# Side-chain changes at a nanobody–sigma factor interface

Our target is an RNA polymerase sigma factor 70 region 4 type 2 domain-containing protein from Planctomycetota: MNFEAKEGFAGTDAAEQKYKTLKMAIVSLTPFDRNVLQLRWADNLSRHETASVLSRDPASVLAAENRLRSWMRERIKVAELALI

Our starting binder is a nanobody: QVQLQESGGGLVQAGGSLRLSCAASRSISFLIALNWYRQPPGMQRELVATIFPDGETEYADSVKGRFTISRDRARNTVYLQMNSLKPEDTGVYYCNAERLHVPSLSKEDYWGQGTQVTVSS

We number residues sequentially along each chain, without an antibody numbering scheme. All structures and binding effects here are calculated, and only experiments could confirm them.

The site is mostly helical. At the start, the binder's CDR3 lies against target Tyr19, Leu22 and Ile26 and reaches the stretch from Arg34 to Gln38. CDR1 touches target Ala15, Tyr19, Leu37 and Ala42, while CDR2 meets Thr12, Ala14, Ala15 and Lys18. The framework rests against Phe9 in a target loop. We make each variant from the best design so far and compare it with that design.

## Glutamate 58 to threonine and lysine 107 to tyrosine

Computed binding goes down with this pair. In CDR2, Thr58 gives up the glutamate's contact with target Thr12. In CDR3, Tyr107 keeps the lysine's neighbor, target Tyr19, and adds Phe9. But the binder shifts, and its Val102 loses a backbone hydrogen bond to target Gln38. We keep the starting design.

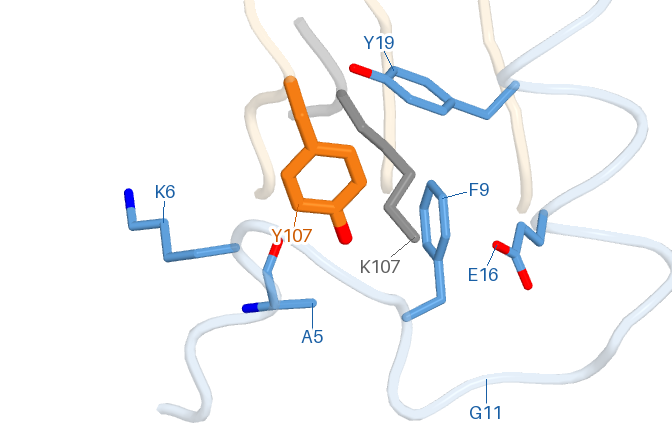
Lysine 107 to tyrosine near target Phe9, Glu16 and Tyr19, with the old side chain gray, the new one orange and target residues blue. Throughout, dashed lines are the polar contacts of just the one model drawn; the text counts only contacts that most of the models share.

## Lysine 107 to tyrosine

On its own, this mutation is strongly disfavored by the calculation, which finds no reliable placement for the binder. A flexible, positive side chain may suit the space beside target Tyr19 better than a rigid ring. Why adding Thr58 softens the damage is unclear.

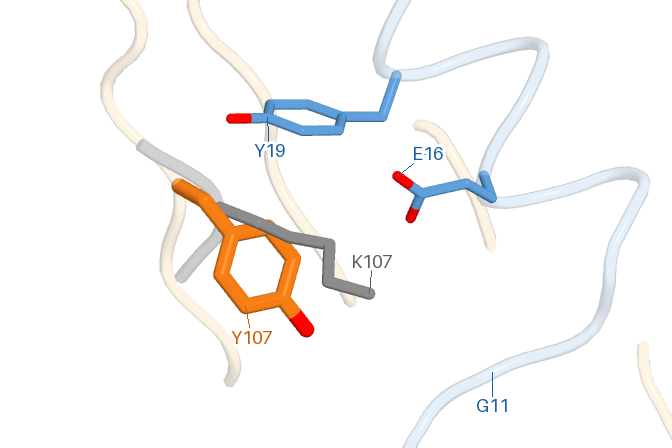
Lysine 107 to tyrosine, overlaid on the earlier binding position, near target Glu16 and Tyr19.

## Arginine 26 to lysine and phenylalanine 52 to tryptophan

This variant is predicted to weaken binding greatly, and its position on the target becomes uncertain. In the starting design, binder Arg26 hydrogen-bonds to the backbone of target Ala42, and binder Phe52 lies against target Ala14, Ala15 and Lys18. Tryptophan may be too large there, but we cannot separate the two mutations.

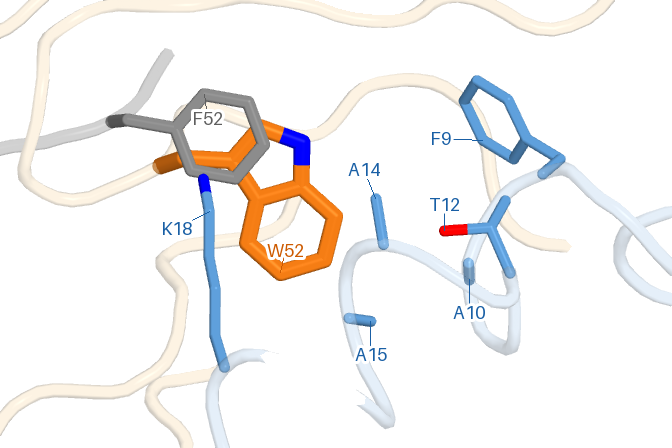
Phenylalanine 52 to tryptophan near target Ala14, Ala15 and Lys18.

## Leucine 100 to glycine and lysine 107 to threonine

Here the modelled interface deteriorates badly, leaving no trustworthy arrangement. Binder Leu100 ordinarily covers a hydrophobic patch of target Tyr19, Leu22 and Ile26. Glycine removes that side chain and can loosen the loop, while threonine has less reach toward Tyr19 than lysine. Either could contribute.

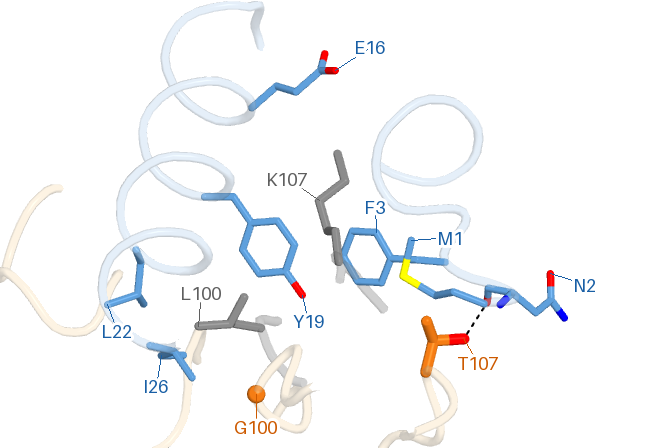
Leucine 100 to glycine and lysine 107 to threonine near target Glu16, Tyr19, Leu22 and Ile26.

## Leucine 31 to valine and isoleucine 32 to valine

The calculation disfavors these smaller CDR1 residues. Position 31, previously without a steady partner, gains a backbone hydrogen bond to target Leu81, and position 32 trades target Ala15 for Lys18. As the binder moves, however, its Leu100 leaves target Ile26 and its Tyr37 stops packing against target Phe9. The new contacts apparently do not repay those losses.

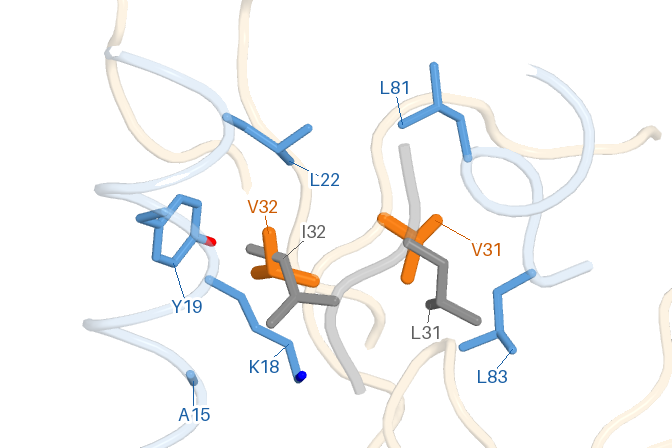
Leucine 31 and isoleucine 32 to valine near target Ala15, Lys18, Tyr19 and Leu81.

## Phenylalanine 30 to histidine and leucine 100 to arginine

Computed binding falls steeply, and no dependable complex emerges. Binder Phe30 sits against target Leu37 and Ala42, and binder Leu100 against the patch around target Leu22. Both surfaces are largely nonpolar, so they probably offer little compensation for burying a polar ring or a charge.

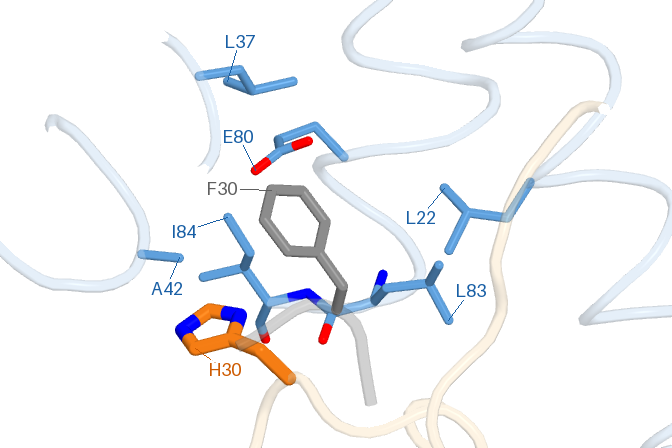
Phenylalanine 30 to histidine, overlaid on the earlier binding position, near target Leu37 and Ala42.

## Proline 53 to alanine

Predicted binding is essentially unchanged. Neither residue makes a lasting contact with the target, and CDR2 seems to tolerate losing the proline's rigidity. With nothing gained, we stay with the starting design.

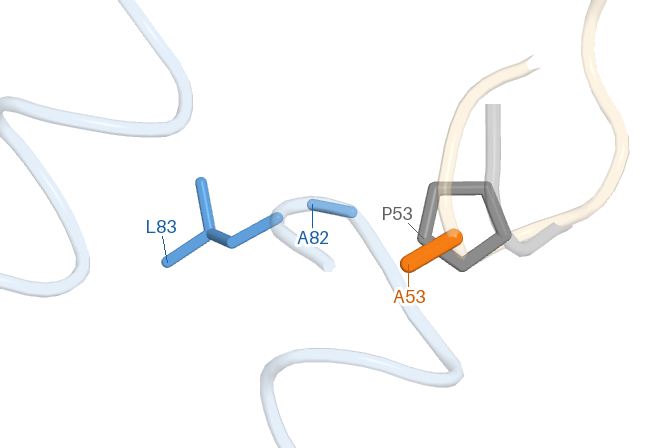
Proline 53 to alanine, with target Ala82 and Leu83.

## Valine 102 to alanine

This mutation is favored by the calculation. Valine's side chain touches target Ile26, Arg34 and Leu37. Alanine gives up that packing, keeps the backbone hydrogen bond to target Gln38 and adds one to Arg34. Elsewhere, binder Arg26 and Arg99 engage target Asp43. We can infer that a smaller side chain lets CDR3 settle more comfortably against the helix. This becomes the best design so far.

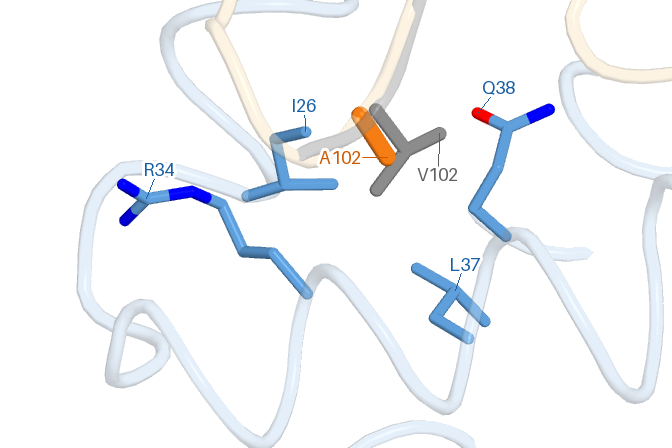
Valine 102 to alanine near target Ile26, Arg34, Leu37 and Gln38.

## Leucine 31 to tyrosine and isoleucine 32 to leucine

With this pair, the modelled interface deteriorates sharply. Binder Leu31 only grazes target Leu22 and Ala82, and tyrosine finds no stable partner. Leu32 exchanges target Ala15 for Lys18, much as valine does, and binder Tyr37 lets go of target Phe9. Isoleucine's shape may matter, though both variants also change position 31.

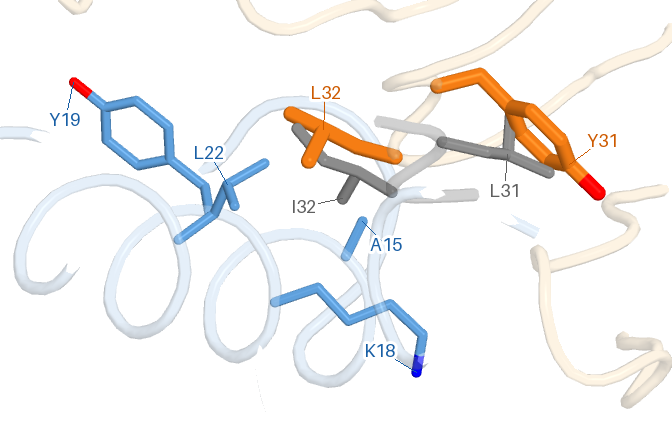
Leucine 31 to tyrosine and isoleucine 32 to leucine near target Ala15, Lys18, Tyr19 and Leu22.

## Arginine 26 to lysine

Computed binding holds about level. Lysine loses the arginine's hydrogen bonds to the backbone of target Ala42 and Asp43, along with its salt bridge to Asp43, so these appear dispensable. That casts suspicion on Trp52 in the earlier pairing, although the background differs. We keep Arg26.

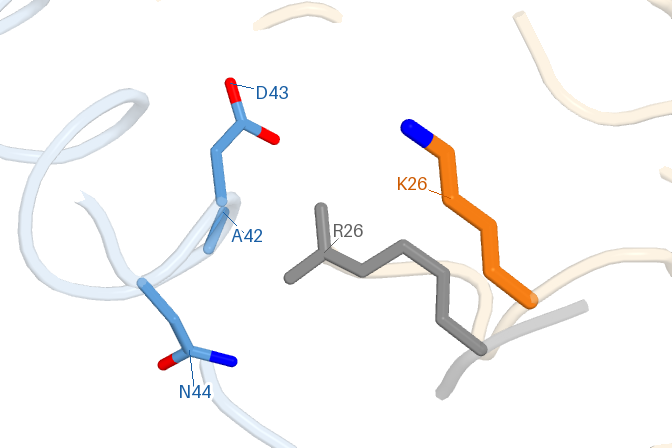
Arginine 26 to lysine near target Ala42, Asp43 and Asn44.

## Leucine 105 to isoleucine

Moving this branch point is predicted to weaken binding. Ile105 still touches target Lys23 and Arg34, but trades Ile26 for Val27 and loses the backbone hydrogen bond to Tyr19. The binder shifts, and its Tyr37 and Arg45 leave target Phe9. Branching next to the backbone may fit this part of CDR3 poorly.

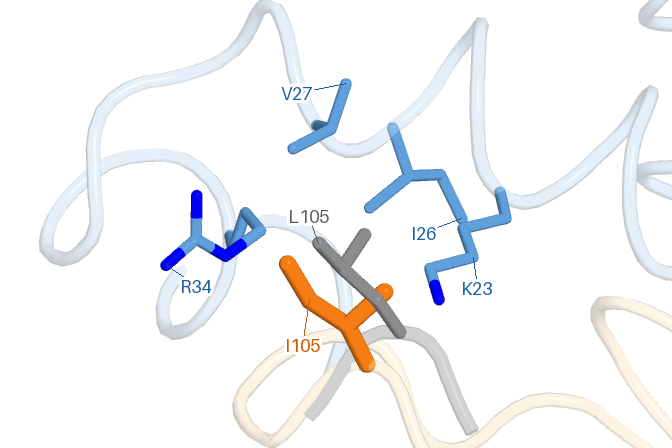
Leucine 105 to isoleucine near target Lys23, Ile26, Val27 and Arg34.

## Phenylalanine 52 to leucine and glutamate 58 to phenylalanine

The modelled interface improves with these CDR2 mutations. Leu52 stays on target Ala14 and Ala15 but releases Lys18, which binder Ile32 and Pro53 now touch. Phe58 replaces a hydrogen bond to target Thr12 with packing against Phe9, Ala10, Gly11 and Ala14, small or nonpolar residues that plausibly welcome a flat ring. Binder Leu47 also takes over from Tyr37 and Arg45 at target Phe9. We carry both mutations forward, without knowing their separate shares.

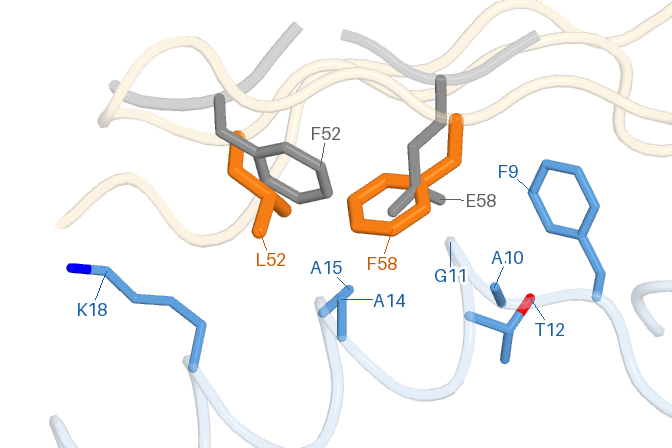
Phenylalanine 52 to leucine and glutamate 58 to phenylalanine near target Phe9, Gly11, Ala14 and Ala15.

## Arginine 26 to asparagine and lysine 107 to glutamine

The calculation heavily disfavors this variant and cannot place it with confidence. In the best design so far, binder Arg26 touches target Ala42 and Asp43, while binder Lys107 lies on target Tyr19 and forms a salt bridge with Glu16. Both positive charges disappear. Since Arg26's contacts seem expendable, Lys107 is the likelier loss.

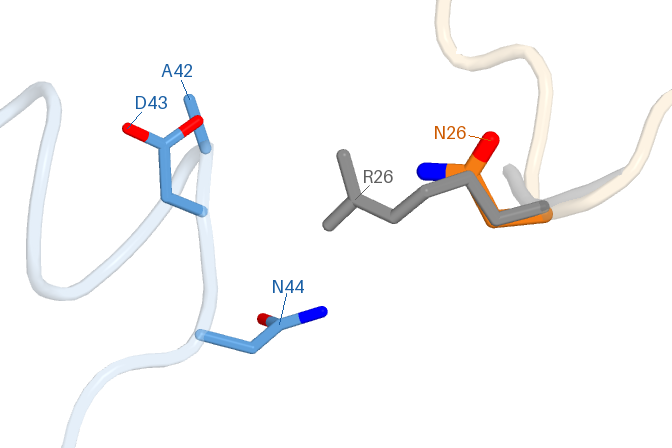
Arginine 26 to asparagine, overlaid on the earlier binding position, near target Ala42 and Asp43.

## Leucine 52 to tyrosine and leucine 105 to alanine

Computed binding drops a long way, and the binder adopts a different orientation. Tyr52 moves off target Ala14 to lie against Ala15, Glu16 and Tyr19. Ala105 retains none of the leucine's contacts with target Tyr19, Lys23, Ile26, Val27 and Arg34. A lost CDR3 anchor could explain this, as could the larger ring in CDR2.

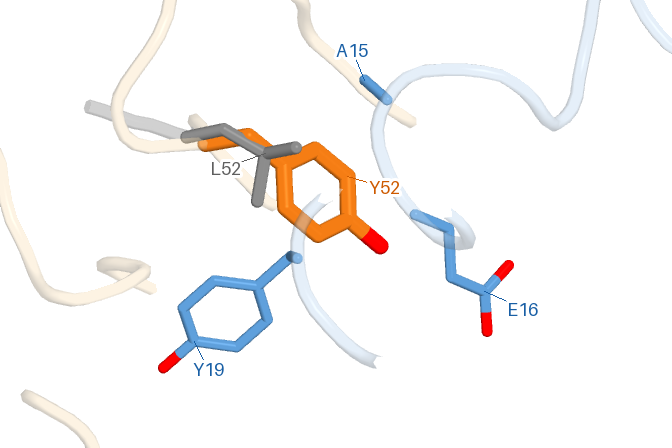
Leucine 52 to tyrosine, with the old binder overlaid on the new binding position, near target Ala15, Glu16 and Tyr19.

## Leucine 52 to phenylalanine and alanine 102 to valine

Restoring these original residues is predicted to weaken binding. Phe52 reaches target Gly11 and Lys18, and Val102 regains Ile26, Arg34 and Leu37, while binder Ile32 and Pro53 lose target Lys18. Broader contact at the mutated positions need not help. This agrees with the earlier preference for Ala102, though Phe52 may also contribute.

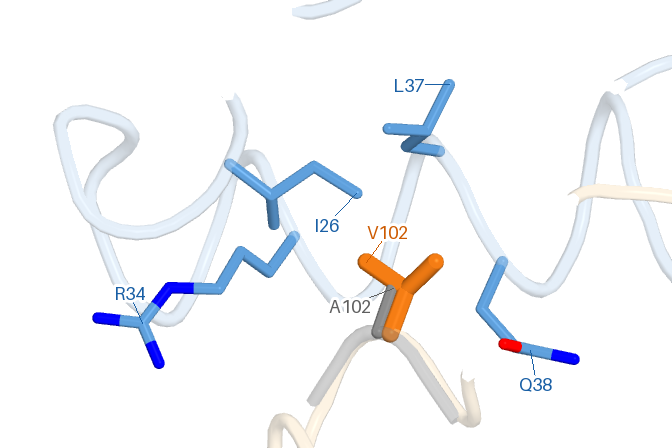
Alanine 102 to valine near target Ile26, Arg34, Leu37 and Gln38.

## Alanine 33 to isoleucine

This CDR1 mutation sends computed binding far down. Alanine only brushes target Ala15, and isoleucine presses against it. Despite some new contacts elsewhere, binder Ile32 loses that same Ala15, and binder Arg26 and Ser29 lose their contacts with target Ala42. The added bulk probably pushes the loop out of place.

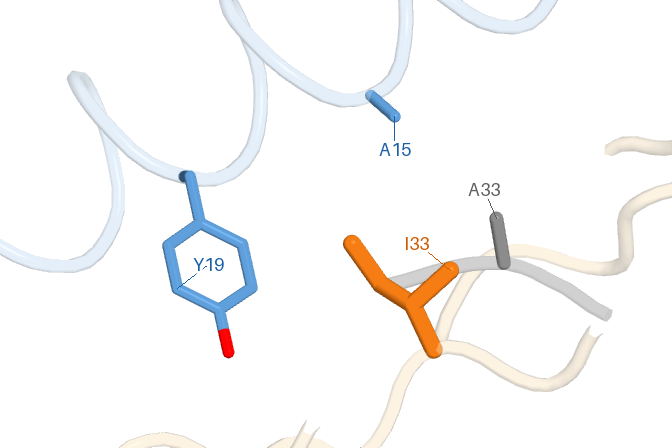
Alanine 33 to isoleucine near target Ala15 and Tyr19.

## Proline 103 to valine and aspartate 109 to glutamine

Together, these CDR3 mutations are predicted to strengthen binding. Val103 touches target Asn35 and Gln38 just as proline does, and position 109 has no steady partner before or after. The gains lie nearby: binder Arg99 packs against target Ala42, Leu100 against target Lys23, and Ala102 against target Ile26. The loop may seat better, but the contacts do not show which mutation is responsible. We carry both forward.

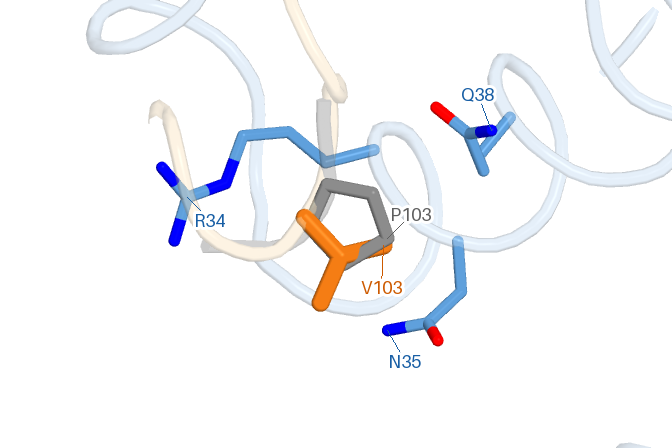
Proline 103 to valine near target Arg34, Asn35 and Gln38.

## Serine 29 to arginine and alanine 102 to isoleucine

This combination is disfavored by the calculation. Arg29 touches target Trp41 and Ala82 but lacks the serine's hydrogen bond to the Trp41 backbone. Ile102 adds contact with target Arg34, while binder Leu100 loses target Lys23 and Ile26. Bulk at 102 may crowd its neighbor off the helix, though Arg29 could share the cost. We keep neither.

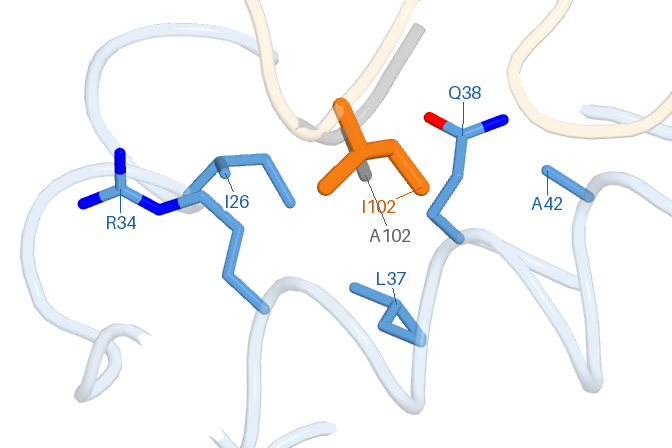
Alanine 102 to isoleucine near target Ile26, Arg34, Leu37 and Gln38.

## What this target wants from a binder

The best design overall carries Leu52, Phe58, Ala102, Val103 and Gln109. Its interface is modelled with confidence, and its predicted binding is far better than the starting design's.

Here is its sequence: QVQLQESGGGLVQAGGSLRLSCAASRSISFLIALNWYRQPPGMQRELVATILPDGETFYADSVKGRFTISRDRARNTVYLQMNSLKPEDTGVYYCNAERLHAVSLSKEQYWGQGTQVTVSS

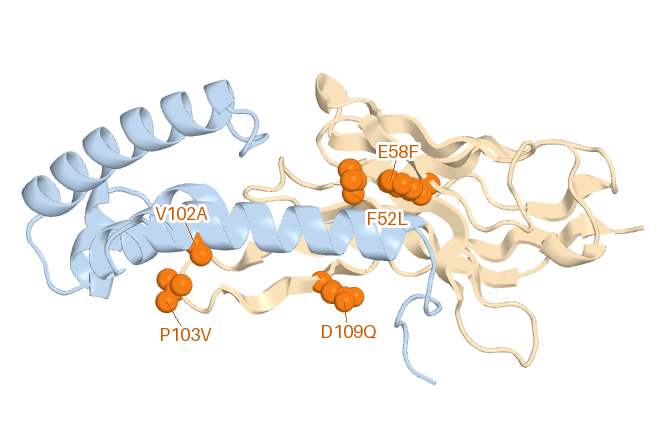
The whole final complex, with the target pale blue, the binder pale orange and side chains that differ from the start as orange spheres.

The predictions favor a hydrophobic CDR3 that keeps its backbone hydrogen bonds. Binder Leu100 covers target Tyr19, Leu22, Lys23 and Ile26, and binder Leu105 adds packing and a hydrogen bond to target Tyr19. Position 102 does best small, with its backbone bonded to target Gln38. At 107, they favor lysine, which lies along target Tyr19 and pairs with Glu16.

Around that core, they favor nonpolar side chains: binder Phe30 on target Leu37, Trp41 and Ala42, binder Ile32 on target Ala15, Lys18 and Tyr19, and the Leu52–Phe58 pair on the target surface from Phe9 to Ala15. Val103 and Gln109 are likewise supported only as a pair.

The clearest things to avoid are bulk at binder position 33, isoleucine at 105 and tyrosine at 107. Paired mutations also caution against polar residues at 30 and 100, shrinking either CDR3 leucine, and tryptophan or tyrosine at 52. In these models, a new contact is worth having when the neighboring anchors stay seated.